Scientist: An exposed strand edge offers backbone hydrogen bonds that water can satisfy too, and here it lies among both greasy and charged side chains. How does a binder displace that water profitably? The target is a helix-turn-helix type 11 domain-containing protein, and the binder is a 71-residue minibinder.

Target sequence: MFLPVNEKQFGFWKMRRTGMTNISIANLLGITRQGVSQALRAMDEKIESSLREMAQSNKIQIEKIDVEKGVLFGRSVPFQTNAYVFVSEKHGMQVWYEHDGDCGSCDEYTKCIEFIWDFASELGIKIEKTADPTKMAEELLAKIRGLSG

Starting binder: EKRLKKIYTYTLDDGTIINVKIDGSIMTVIATDKDGNLLFPLTVFVKQKDVLDLLEHSVDVAIRFVEKIKQ

Colleague: The binder's fourth strand pairs with the backbone of target M93, V95 and Y97. Its helix covers target M54, S57 and F79, while residues around one loop meet target E108 and K111. All structures and outcomes here come from computation, not from experiment.

Scientist: With the starting binder as the reference, what does V46T do?

Colleague: Predicted binding is stronger. In the loop after the pairing strand, threonine keeps valine's contact with target Y97, and a backbone hydrogen bond to target H99 appears. A similarly branched but more polar residue may suit this spot, although packing also shifts elsewhere. This variant becomes the reference.

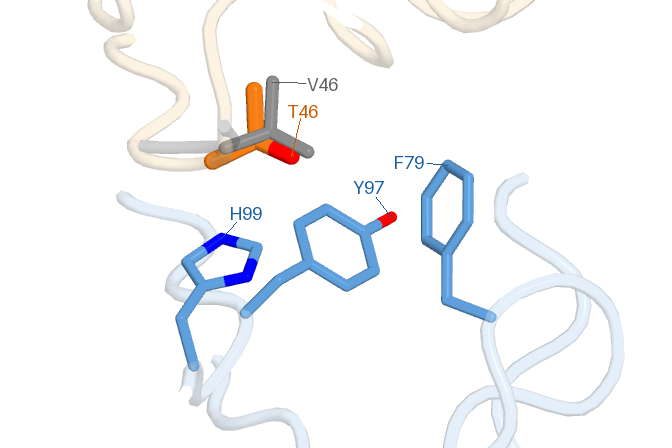
V46T near target F79, Y97 and H99, with the old side chain gray, the new one orange and target residues blue. These views use one predicted model apiece and draw its polar contacts as dashes; only those that persist from model to model count as bonds in the text.

Scientist: What about F45D?

Colleague: It is predicted to destabilize the complex greatly. Binder F45 pairs through its backbone with target V95 and Y97, and sets its ring against target W96, C112 and F115. The variant has no reliable placement, plausibly because aspartate removes that packing and brings a charge into nonpolar surroundings.

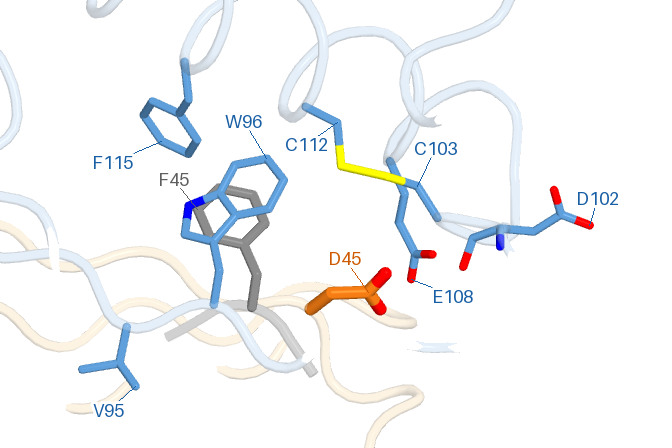
F45D laid onto the reference pose, near target W96, C112 and F115.

Scientist: And L42K, on the same strand?

Colleague: The variant is predicted to bind far more weakly. Leucine rests against target M93, whereas lysine yields no trustworthy complex. The likely cost is stripping water from a charged group beside a methionine that cannot compensate for it.

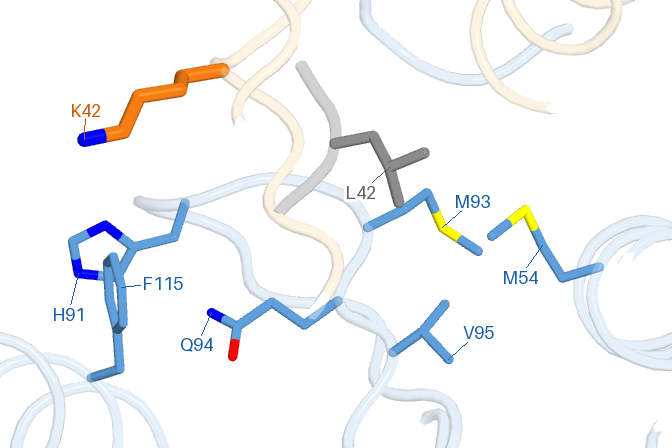
L42K laid onto the reference pose, near target M54, M93 and V95.

Scientist: How does K47P fare?

Colleague: It is far inferior by the score. This loop lysine lies against target H99, and with proline the binding arrangement becomes uncertain. Proline restricts the backbone and lacks an amide hydrogen, so it may distort the exit from the pairing strand.

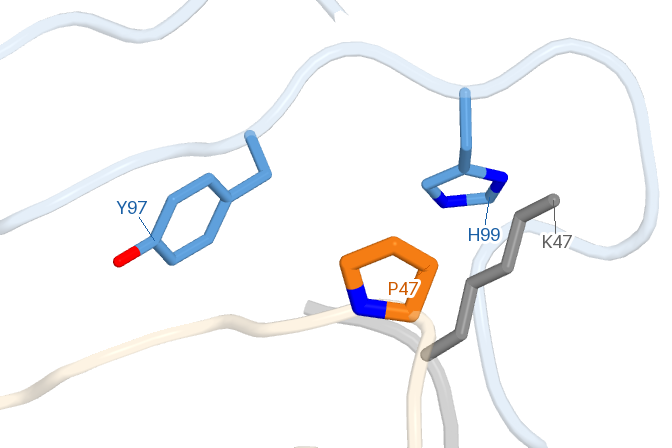
K47P beside target Y97 and H99.

Scientist: Suppose two edits come together, F40Y/K68G.

Colleague: Predicted binding is much weaker, with no dependable pose. In the reference, strand residue F40 touches target M93, and helix residue K68 meets target P4 and forms a salt bridge with target E53. Tyrosine adds a hydroxyl at a greasy contact, while glycine removes a side chain and tends to loosen helices. Either could be responsible.

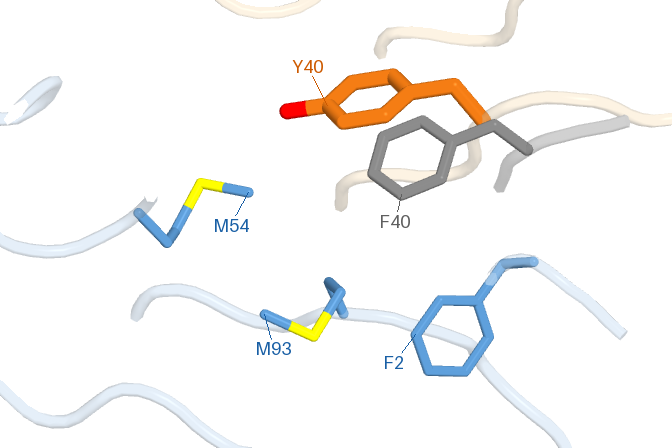
F40Y near target F2, M54 and M93.

Scientist: What happens with T46E/V61L?

Colleague: The pair is expected to reduce affinity sharply. Binder T46 contacts target Y97 and H99, and V61 on the binder helix sits against target M54. The variant's own contacts are unresolved. Both edits give up compact, beta-branched side chains, so added charge or crowding may matter, but their effects cannot be separated.

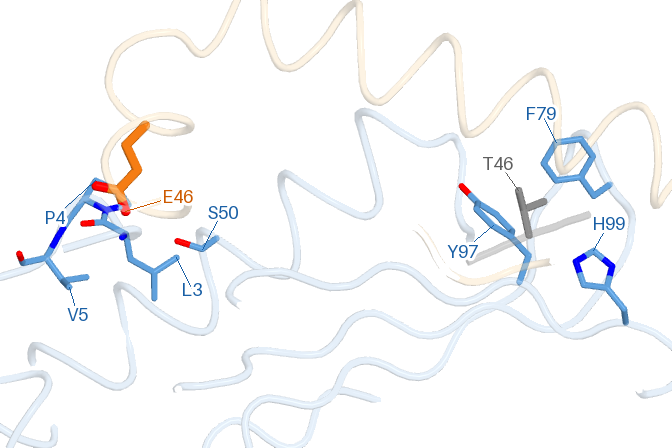
T46E laid onto the reference pose, with target residues including F79, Y97 and H99.

Scientist: And F40I/L54F?

Colleague: Much weaker binding is predicted, and the binder finds no convincing position. Binder F40 normally meets target M93, while helix residue L54 fits against target F79 and Y97. Isoleucine may cover the methionine poorly, or the new ring may crowd the target's aromatics. Staying hydrophobic is apparently not enough.

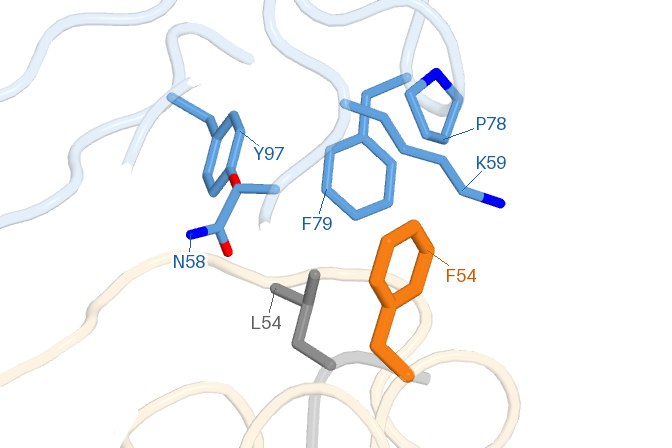
L54F near target P78, F79 and Y97.

Scientist: What does K68I/I69L do at the end of the helix?

Colleague: Predicted binding is essentially unchanged, so the reference stays. Binder I68 still touches target P4 but loses the salt bridge to target E53. Leucine at 69 covers target F2, L3 and P4, as isoleucine does. That suggests the lysine's salt bridge is dispensable in this setting, provided the packing survives.

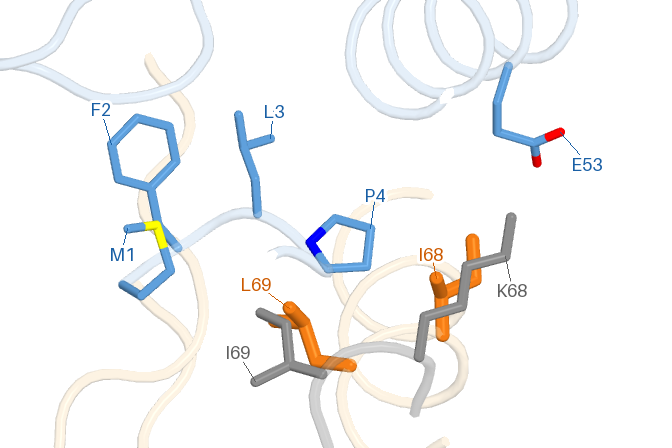
K68I/I69L beside target F2, L3, P4 and E53.

Scientist: Where does L42P/D50A stand?

Colleague: It is predicted to bind much more weakly, and its placement is uncertain. In the reference, strand residue L42 touches target M93 and helix residue D50 touches target F79. Proline could kink the pairing strand, while alanine offers the target's ring less surface, but neither edit is seen alone.

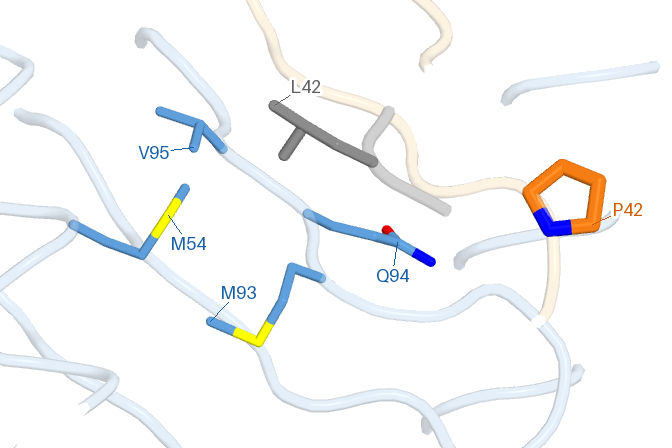
L42P laid onto the reference pose, near target M54, M93, Q94 and V95.

Scientist: How about S25K?

Colleague: It is inferior by the score. This loop serine hydrogen-bonds to target E108, through both backbone and side chain. Lysine might seem a natural partner for glutamate, yet the variant cannot be placed with confidence. The loop probably depends more on serine's small size and geometry than on charge attraction.

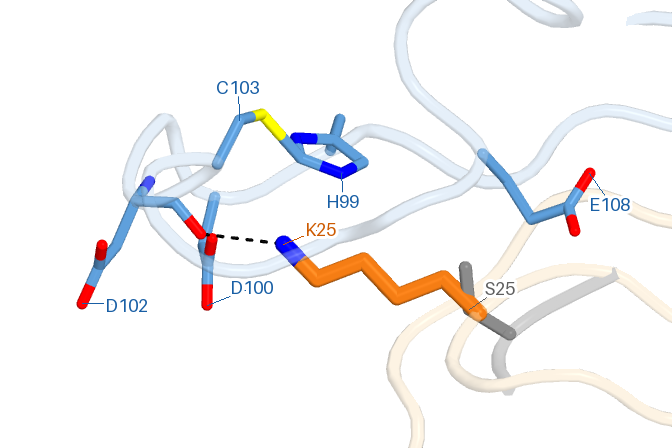
S25K near target D100, D102 and E108.

Scientist: And next door, I26F?

Colleague: This edit is predicted to stabilize the complex. On the binder's third strand, isoleucine reaches only target K111, whereas phenylalanine spreads across target E108, K111 and C112. The ring plausibly covers the cysteine and the hydrocarbon stems of the charged residues. Binder R3 also gains a salt bridge to target D107, though it approaches the like charge of target K111. The reference now carries V46T/I26F.

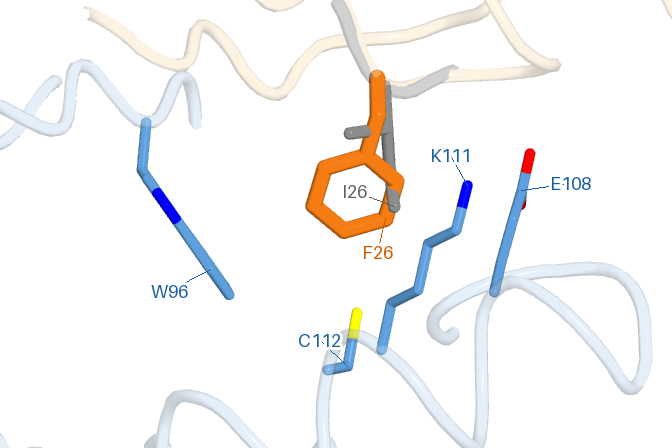
I26F near target W96, E108, K111 and C112.

Scientist: What comes of D50Y/K68E?

Colleague: A large loss of affinity is expected. In the reference helix, D50 leans on target F79, and K68 now only grazes target E53. No clear pose emerges for the variant. Tyrosine may be too bulky, or glutamate may be repelled by target E53, but neither edit is isolated.

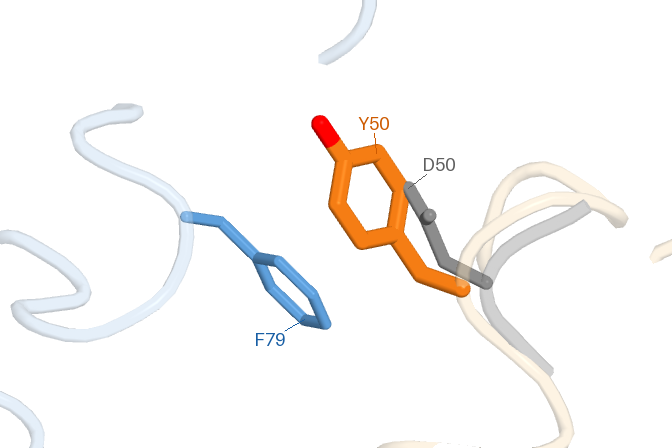
D50Y laid onto the reference pose, beside target F79.

Scientist: What about S58N/K68R?

Colleague: That variant is predicted to bind far more tightly. Binder S58, in the helix, has no steady partner, but the longer asparagine hydrogen-bonds to the target's own N58. Arginine turns a marginal contact into a salt bridge with target E53 and also lies against target P4. Extra reach may help at both sites, though the credit belongs to the pair. Both edits join the reference.

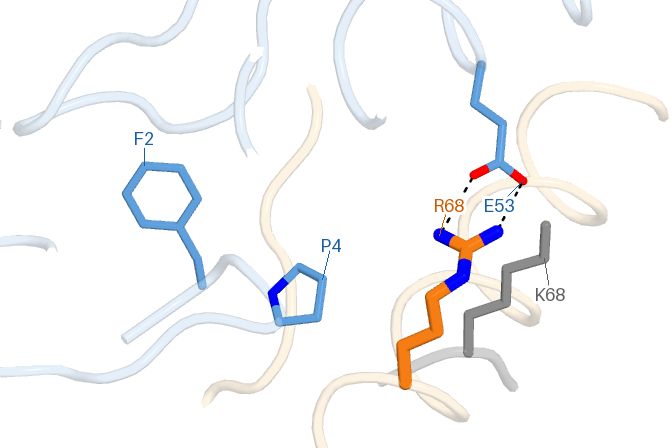
K68R near target F2, P4 and E53.

Scientist: Back on the pairing strand, what does T43V do?

Colleague: It is about level by the score and is not kept. Valine loses threonine's hydrogen bond to target Q94, but preserves the backbone pairing with target M93 and V95 and the packing against target Q94 and F115. Shape seems to count for more here than the hydroxyl.

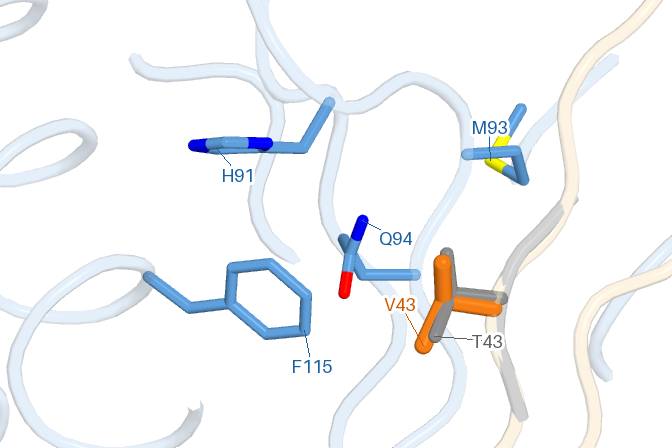
T43V among target H91, M93, Q94 and F115.

Scientist: And L38F?

Colleague: Predicted binding is far weaker. This loop leucine only brushes target M1, and phenylalanine makes no lasting target contact. Binder T43 also loses touch with target F115, but these small changes do not explain so large a drop.

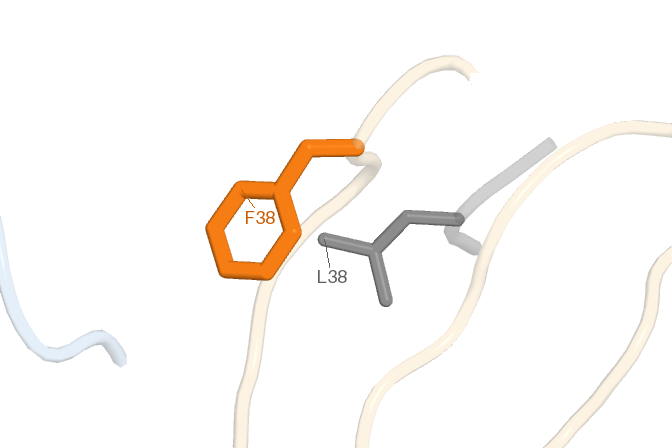
L38F, with no target residue close enough to be drawn.

Scientist: How does I69W compare?

Colleague: It is expected to reduce affinity greatly. Isoleucine at the helix end meets target F2, L3 and P4, and tryptophan loses F2 despite being larger. Contacts from binder P41, T43 and V61 to target G92, F115 and E53, respectively, also disappear. The bulky ring may shift how the whole binder sits.

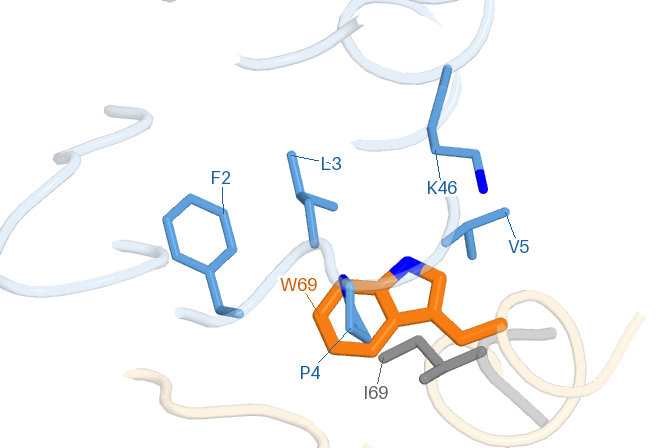
I69W near target F2, L3 and P4.

Scientist: What is the effect of L39F/T43Y?

Colleague: These strand edits are predicted to destabilize the complex severely. Binder position 39 loses its faint contact with target M1 and F2. Tyrosine at 43 keeps the backbone pairing and reaches target H91, but gives up the hydrogen bond to target Q94. Since valine loses that bond at no clear predicted cost, tyrosine's bulk or the edit at 39 is a likelier cause. Nearby packing also rearranges, with binder F26 leaving target C112 and binder F45 gaining target F115.

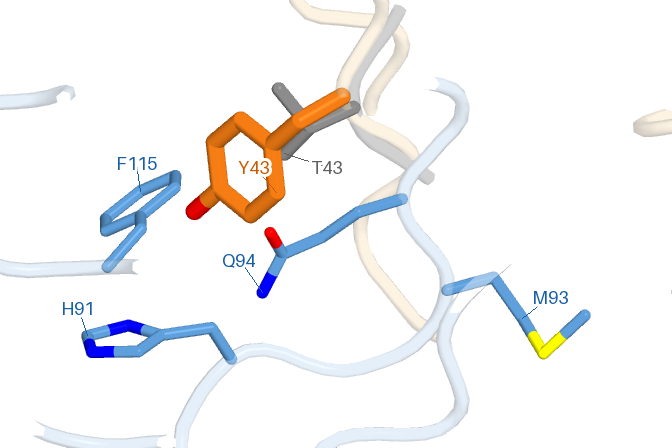
T43Y among target H91, M93, Q94 and F115.

Scientist: Which design is best overall?

Colleague: The one carrying I26F/V46T/S58N/K68R. It is far superior to the starting binder by the score, and its interface is confidently predicted, although the backbone bond from binder T46 to target H99 no longer appears.

Final binder: EKRLKKIYTYTLDDGTIINVKIDGSFMTVIATDKDGNLLFPLTVFTKQKDVLDLLEHNVDVAIRFVERIKQ

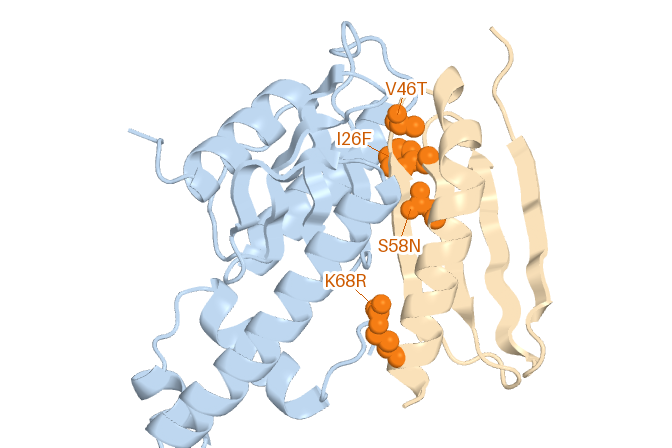
The whole final complex, with the target pale blue, the binder pale orange and side chains that differ from the start as orange spheres.

Scientist: So what does this target want from a binder?

Colleague: The predictions favor a strand paired with target M93, V95 and Y97, carrying hydrophobic side chains at binder positions 40 and 42, compact threonine or valine at 43, and phenylalanine at 45. Threonine suits position 46. Near target E108 and C112, they favor serine at binder position 25 and an aromatic ring at 26.

Along the binder helix, the favored design keeps moderately sized aliphatic residues at 54, 61 and 69. It combines asparagine at 58, facing target N58, with arginine at 68, facing target E53. The predictions argue against charge at binder positions 42 and 45, lysine at 25, proline at 47, phenylalanine at 38 and tryptophan at 69. Added bulk appears most useful where it reaches new target surface while leaving the existing contacts in place.